# Mutations in a minibinder against a DUF211 domain-containing protein

The target is a DUF211 domain-containing protein from a Candidatus Woesearchaeota archaeon.

Target sequence: MPKKEKCQKVRLLVLDVLKPHKPNIVEFSQALCKSNGVKNADVMVYHVDEKTESVKVVCEGEDLHFNLIISTIEDYGAVVHSVDRVMIGEKPEALKLHEYEKKEFYR

Starting minibinder: SFVFESEEDLEREARRLLRYVERVRRNFDEYSLRYIAVMLTNMISKFRELRRLSRSGKLEGIFRRADRYLREIDREARRRLQ

Structure prediction before any mutation:
């Protein structure tokens, strides 16, 4: 188990995910929020095809288990296209992350 | 990246991924070709990393079966694009 006070704790993940239509977005999101350090899950559909939905998945917590979150997504029949954002830190203040995000976002 | 504490943990993950790949192969028509393309990329990368971490040769049968399934999925996807 990694130490709390090191910059090893993942606090936020933003994932671009392709999911089949089932399970529906509510069931899928609830599954994400059940374990693996996820305290909050926010899932937004931004594109729908005949067989798939493209969703932006935001997982927030105090110590997210990255690989297990990916595995859960796969177990529910979805696949991760990209990892779009990661926030790592030992404290809830996101000042340094916000500075990094502004820099990357406006470039 | 994987962090494994034992060969047993490595084997468990390899078997889990093999089951996933087999499920996709068995139910190919339930997935869009875009989904298949992303899944292939992800699984090839994951099995490559697991193979790199495996020291005993014990898991090679799993890796060869996974390679076969992934090639079959790739072949079917290419056939559908023609």
């Amino acid at each position: 188990m990694p130490k709390k006070e090191k910059c090893q704790k993942v606090r936020l993940l933003v994932l671009d995910v392709l999911k089949p239509h089932k399970p529906n977005i509510v069931e899928f999101s609830q599954a994400l929020c059940k374990s693996n350090g996820v305290k909050n899950a926010d899932v937004m559909v931004y594109h729908v095809d005949e067989k798939t939905e493209s969703v932006k998945v935001v997982c927030e917590g105090e110590d997210l288990h990255f690989n297990l979150i990916i595995s859960t997504i796969e177990d529910y029949g979805a696949v991760v296209h990209s990892v779009d954002r990661v926030m790592i830190g030992e404290k809830p203040e996101a000042l340094k992350l916000h500075e990094y995000e502004k820099k990357e976002f406006y470039r | 990246s994987f962090v494994f504490e034992s060969e047993e943990d490595l084997e468990r993950e390899a078997r889990r991924l093999l089951r996933y790949v087999e499920r996709v192969r068995r139910n190919f028509d339930e997935y869009s070709l875009r989904y298949i393309a992303v899944m292939l990329t992800n699984m090839i990368s994951k099995f490559r990393e697991l193979r790199r971490l495996s020291r005993s040769g014990k898991l090679e049968g799993i890796f060869r079966r996974a390679d076969r399934y992934l090639r079959e999925i790739d072949r079917e996807a290419r056939r559908r694009l023609q």

All structures and effects on binding are computational predictions, and none has been tested experimentally.

## Step 1: K46->H

The starting design is the first template, the best design so far on which each mutation is made. Its K46, in helix 2, forms a salt bridge with target E74.

The K46->H substitution is predicted to reduce affinity sharply. The variant has no reliable bound model. Histidine is shorter than lysine and mostly uncharged, so it probably cannot sustain the salt bridge.

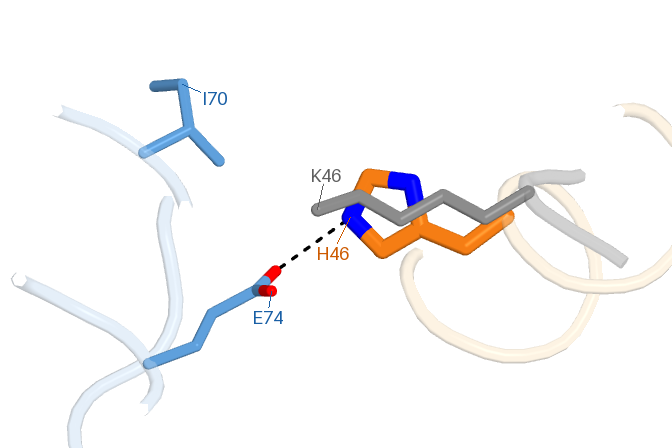
K46->H near target I70 and E74, with the old side chain gray, the new one orange and target residues blue. These views use one predicted model apiece and draw its polar contacts as dashes; some don't hold up in repeat predictions, and the text doesn't count them.

## Step 2: R34->A and Y35->L

In binder helix 2, R34 lies against target L18 and hydrogen-bonds to S54. Y35 contacts target L18, G77, A78 and V79 and hydrogen-bonds to the G77 backbone.

With both mutations, predicted binding gets much worse. The modeling finds no convincing complex. Both replacements are smaller and lack side-chain hydrogen bonding, which may explain the loss, but their effects cannot be separated.

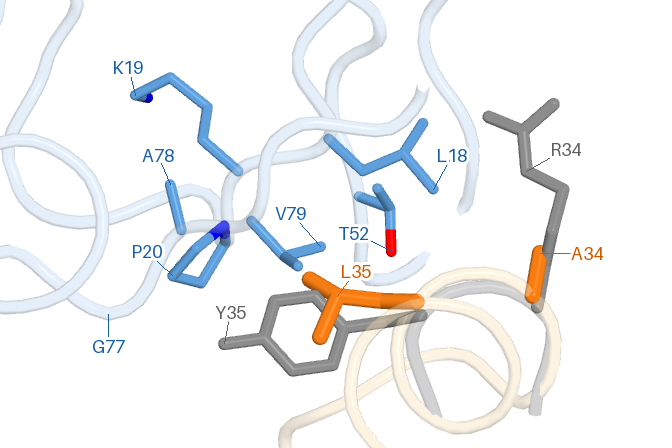
R34->A and Y35->L near target L18, T52, G77, A78 and V79.

## Step 3: K46->V

Binder K46, the salt-bridge partner of target E74, now becomes valine.

The K46->V variant is predicted to perform far worse than the template. Its placement on the target is uncertain. Valine is short, uncharged and poorly suited to helices. Together with the histidine result, this suggests that position 46 needs a long, positive side chain.

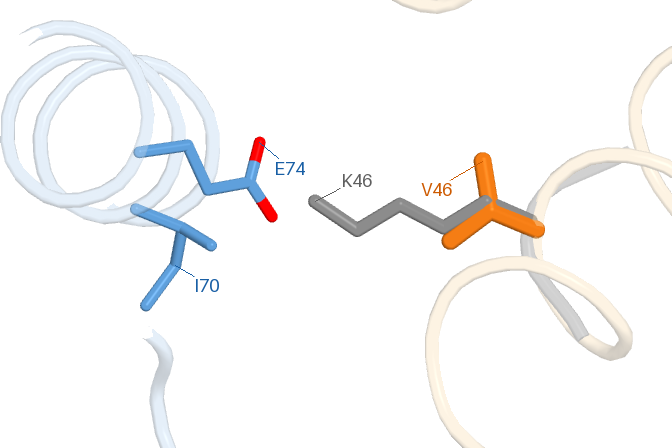
K46->V laid onto the template's pose, near target I70 and E74.

## Step 4: R34->N and V38->S

Binder R34 contacts target L18 and S54. One helical turn along, V38 rests on the target's strand residues L18, V79 and H81.

Binding of the double variant is expected to fall far below that of the template. No dependable pose emerges. Small polar side chains probably cover this largely hydrophobic patch poorly, although either mutation could be responsible.

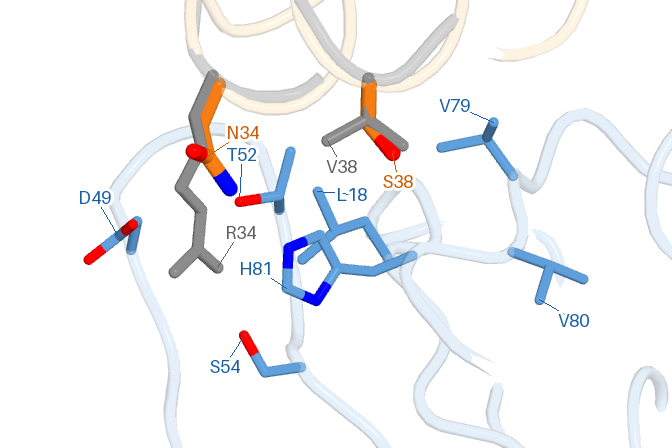
R34->N and V38->S laid onto the template's pose, near target L18, S54, V79 and H81.

## Step 5: E30->D

Binder E30, at the end of helix 1, only grazes target K51.

E30->D is predicted to be favorable for binding, and it enters the template. D30 keeps the negative charge on a shorter side chain and is just as marginal a neighbor of K51. The contacts do not explain the gain.

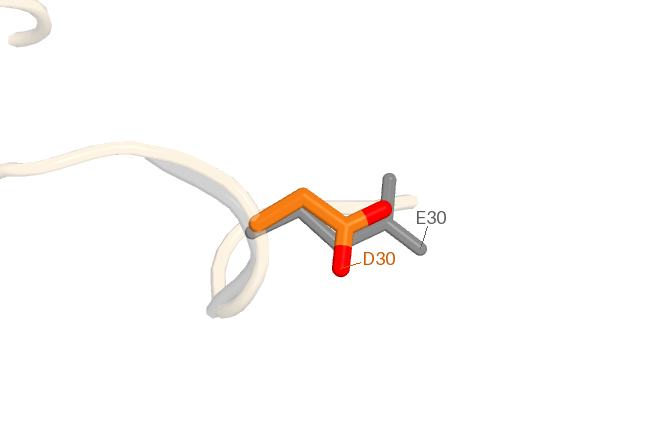
E30->D, with no target residue close enough to be drawn.

## Step 6: M39->F

Binder M39, in helix 2, makes only faint contact with target V79.

The M39->F substitution enhances predicted affinity and is carried forward. F39 itself still hardly reaches V79. Elsewhere, binder Y20 now packs against target E74 and hydrogen-bonds to the A78 backbone, while binder Y35 loses contact with target L18. The rigid ring may act indirectly, by adjusting how the binder's helices sit on the target.

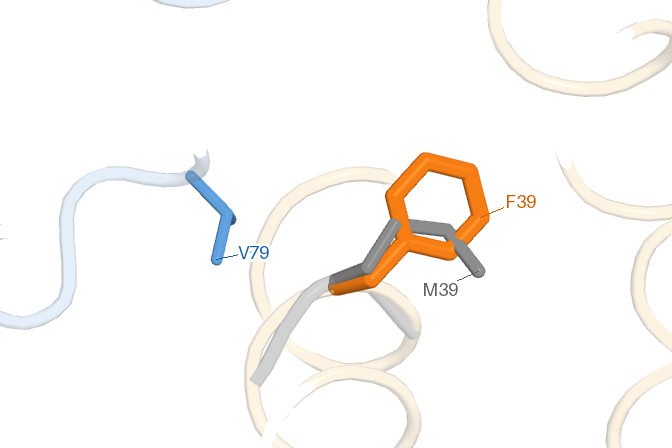
M39->F near target V79.

## Step 7: R16->E and F39->Y

Binder R16, in helix 1, packs against and hydrogen-bonds to target S71 and forms salt bridges with E74 and D75. Binder F39 lies at the fringe of target V79.

For this pair, modeled binding gets much worse. No credible bound arrangement is found. Glutamate at position 16 would face acidic residues, making repulsion a likely cause, though the added hydroxyl at position 39 may also contribute.

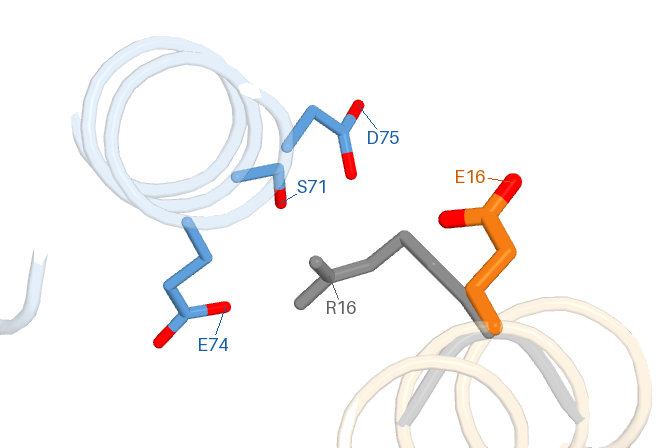
R16->E laid onto the template's pose, near target S71, E74 and D75.

## Step 8: Y20->L and K46->R

Binder Y20, in helix 1, leans on target E74 and hydrogen-bonds to the A78 backbone. From helix 2, K46 pairs with the same glutamate.

The double variant is predicted to perform far better than the template and replaces it. L20 keeps the packing against E74 without the hydrogen bond, and R46 keeps the salt bridge. Binder F2 now packs against target N67, and binder F39 against V79.

The smaller leucine may let the binder settle closer, while arginine offers the length and charge that histidine and valine lack. Neither mutation is tested alone, so the gain belongs to the pair.

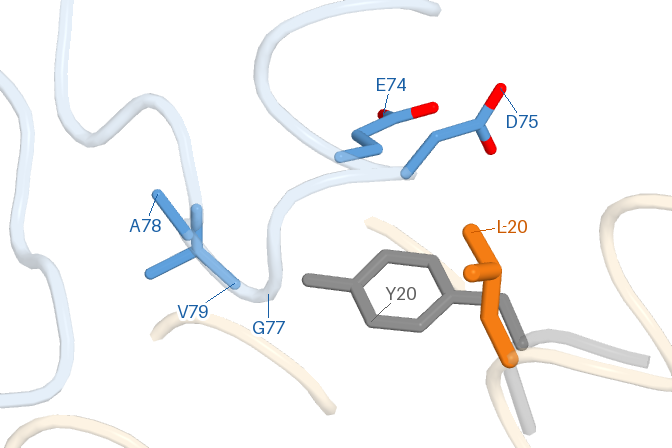
Y20->L near target E74, D75, G77, A78 and V79.

## Step 9: V38->P

Binder V38 sits within helix 2, against target L18, V79 and H81.

With V38->P, binding is expected to decrease steeply relative to the template. The variant cannot be placed on the target with confidence. Proline lacks the backbone NH needed for helical hydrogen bonding and probably distorts a helix that supplies much of the interface.

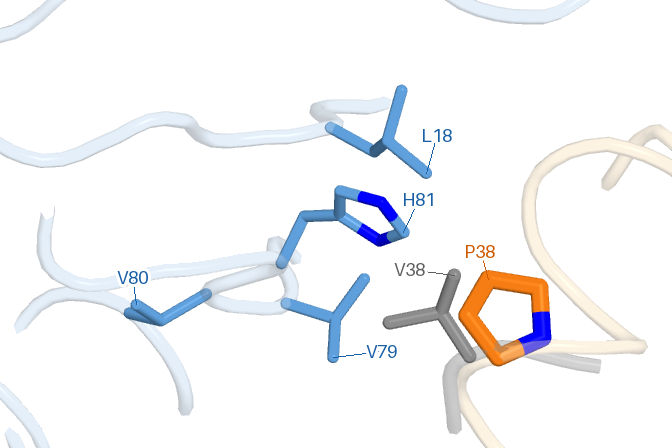
V38->P near target L18, V79, V80 and H81.

## Step 10: F39->L

In the current template, binder F39 packs against target V79.

F39->L is predicted to be strongly unfavorable for binding. L39 still contacts V79, but helix 1 engages differently: binder R23 loses its hydrogen bond to the target E74 backbone, and binder R16 gains one to the S71 backbone. Since phenylalanine also outperforms methionine, the ring's shape may help position the binder in a way that hydrophobicity alone does not.

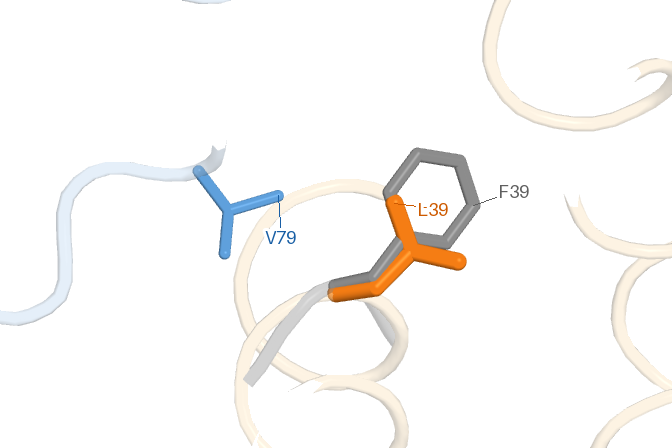
F39->L near target V79.

## Step 11: F2->R

Binder F2, in the N-terminal loop, rests on target N67.

The F2->R substitution is essentially neutral for predicted affinity, so F2 stays. R2 preserves the packing and adds hydrogen bonds to the target N67 backbone and to S71. At this peripheral site, the new bonds may only offset the cost of ordering a flexible side chain and displacing water.

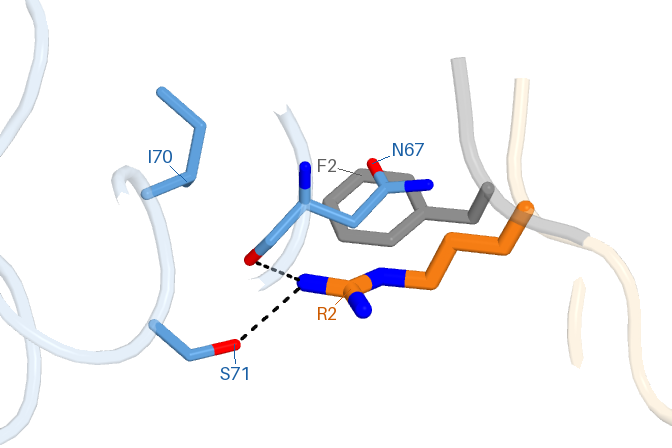
F2->R near target N67, I70 and S71.

## Step 12: V3->N

Binder V3, in the same loop, just brushes target N67.

With V3->N, predicted binding stays about where it was, and the template is unchanged. N3 is equally distant from N67. The position probably contributes too little for its polarity to matter.

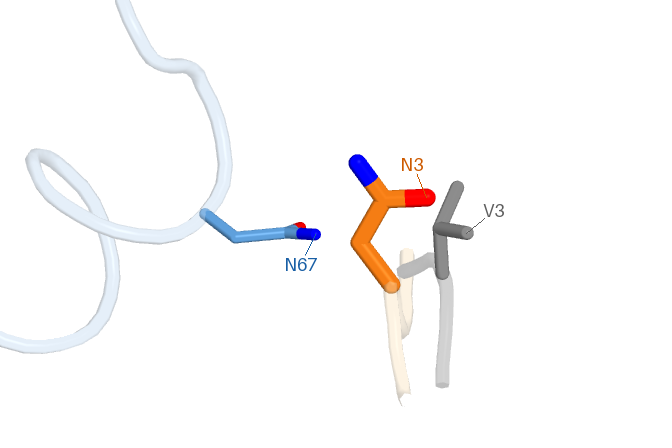
V3->N near target N67.

## Step 13: S1->Y and V38->N

Binder S1 has only a glancing contact with target N67 in this template, while V38 sits against target L18, V79 and H81.

The double variant is predicted to perform worse than the template. Y1 packs against target F66 and makes a backbone hydrogen bond to N67. N38 retains valine's neighbors and adds a hydrogen bond to H81, but binder F39 loses its packing on V79. Placing an amide against hydrophobic residues may cost more than the new bonds return, although neither mutation is isolated.

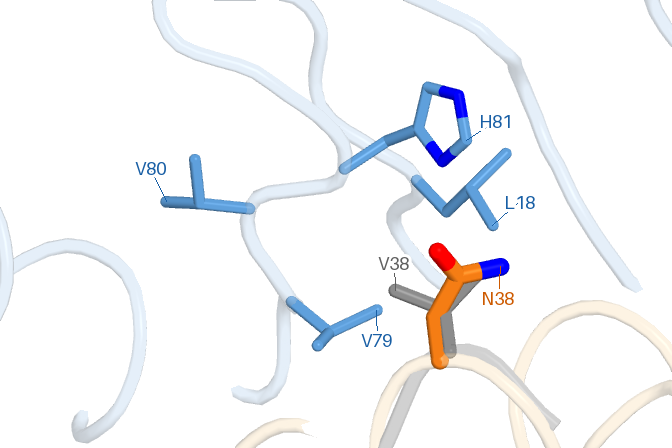
V38->N near target L18, V79, V80 and H81.

## Step 14: Y35->F

Binder Y35 now spans target L18, T52, G77, A78 and V79 and hydrogen-bonds to the G77 backbone.

Binding of the Y35->F variant is expected to stay roughly level with the template, which keeps tyrosine. F35 holds on to L18, A78 and V79 but gives up T52 and G77, and binder F39 no longer packs against V79. The hydroxyl appears dispensable, suggesting that the ring does most of the work.

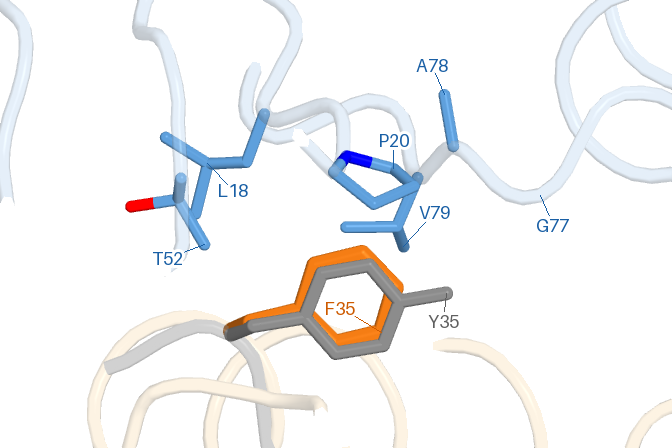
Y35->F near target L18, T52, G77, A78 and V79.

## Step 15: R34->L

Binder R34 combines packing against target L18 with a hydrogen bond to S54.

R34->L is computed to be highly unfavorable for binding. L34 still touches L18, but the S54 bond is gone, as is the packing of binder F39 on V79. The Y35->F variant tolerates losing that same F39 contact, so arginine's reach and polar tip are the likelier explanation. This also fits the losses in the double variants carrying alanine or asparagine here.

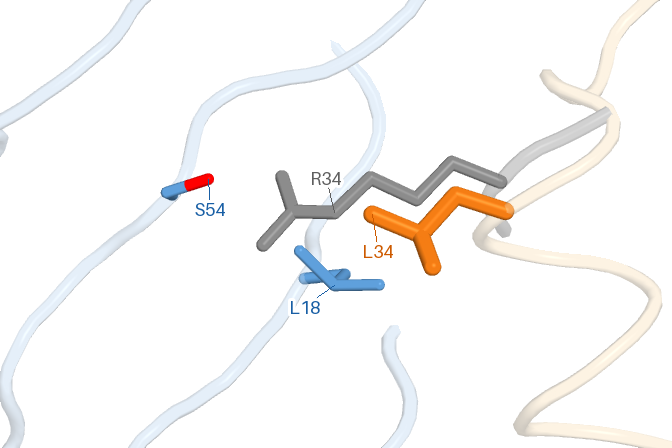
R34->L near target L18 and S54.

## Step 16: Y35->S

Binder Y35, which covers target L18, T52 and G77 to V79, now becomes serine.

The Y35->S substitution greatly reduces predicted affinity. No trustworthy complex is obtained. Serine keeps a hydroxyl but removes the ring, the reverse of the tolerated phenylalanine mutation, and probably leaves the hydrophobic patch uncovered.

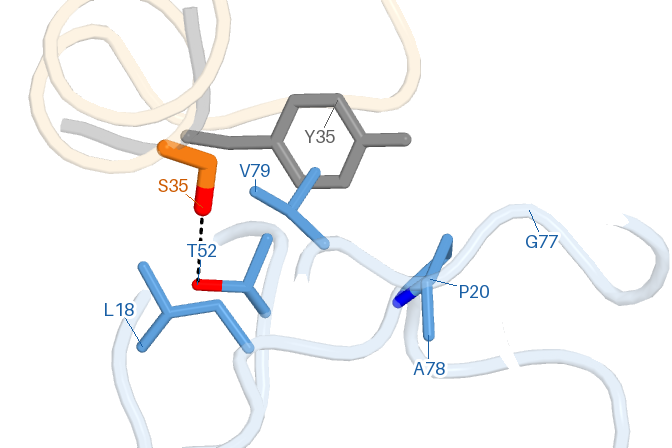
Y35->S near target L18, T52, G77, A78 and V79.

## Step 17: R16->Q and F39->L

Binder R16 lies against target S71 and forms salt bridges with E74 and D75, while binder F39 packs against target V79.

With these mutations, predicted binding gets much worse. The bound pose is undetermined. Glutamine cannot form the salt bridges, but F39->L alone already causes a large loss, so the cost of R16->Q remains unknown.

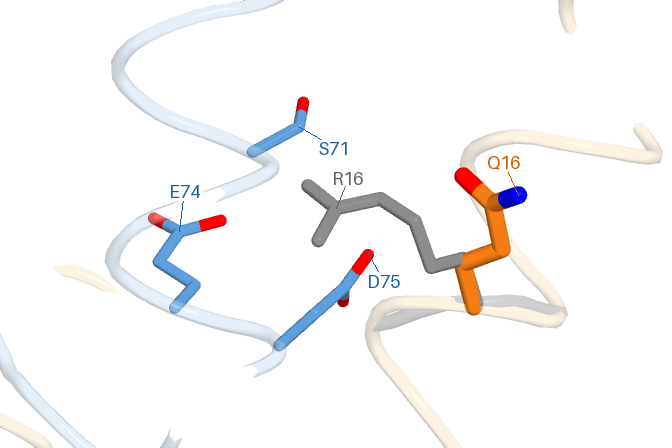
R16->Q laid onto the template's pose, near target S71, E74 and D75.

## Final design

The best design is the template from step 8, carrying Y20->L, E30->D, M39->F and K46->R. Its interface is modeled with confidence, and it is predicted to bind far better than the starting minibinder.

Final sequence: SFVFESEEDLEREARRLLRLVERVRRNFDDYSLRYIAVFLTNMISRFRELRRLSRSGKLEGIFRRADRYLREIDREARRRLQ

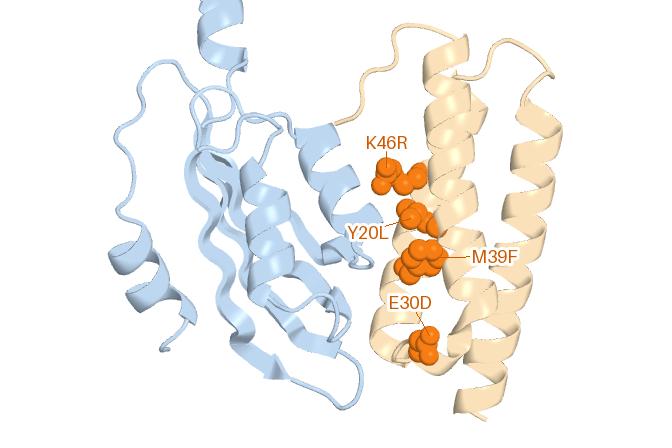
The final complex, with the target pale blue, the binder pale orange and side chains that differ from the start as orange spheres.

## What the predictions favor against this target

On the target surface around L18, V79 and H81, the predictions favor close packing by binder helix 2. Position 35 needs an aromatic ring, either tyrosine or phenylalanine, and phenylalanine is the best residue tried at 39. Arginine is preferred at 34, where it reaches target S54. Valine suits 38, although its polar replacements are tested only alongside other mutations.

At the acidic target residues E74 and D75, the predictions favor long, positive side chains: arginine or lysine at binder position 46 and, on less direct evidence, arginine at 16. Leucine at 20 is favored together with R46, and aspartate at 30 helps for reasons the contacts leave unclear. Binder R23, D29 and N42 hydrogen-bond to target E74, K51 and V80, respectively, but are never varied. Binder positions 2 and 3 tolerate the polar residues tried.

The predictions argue against short, uncharged residues at 46, leucine at 34 or 39, removal of the ring at 35 and proline at 38. A negative charge facing E74 and D75 is probably also best avoided, and extra hydrogen bonds do not by themselves ensure better predicted binding.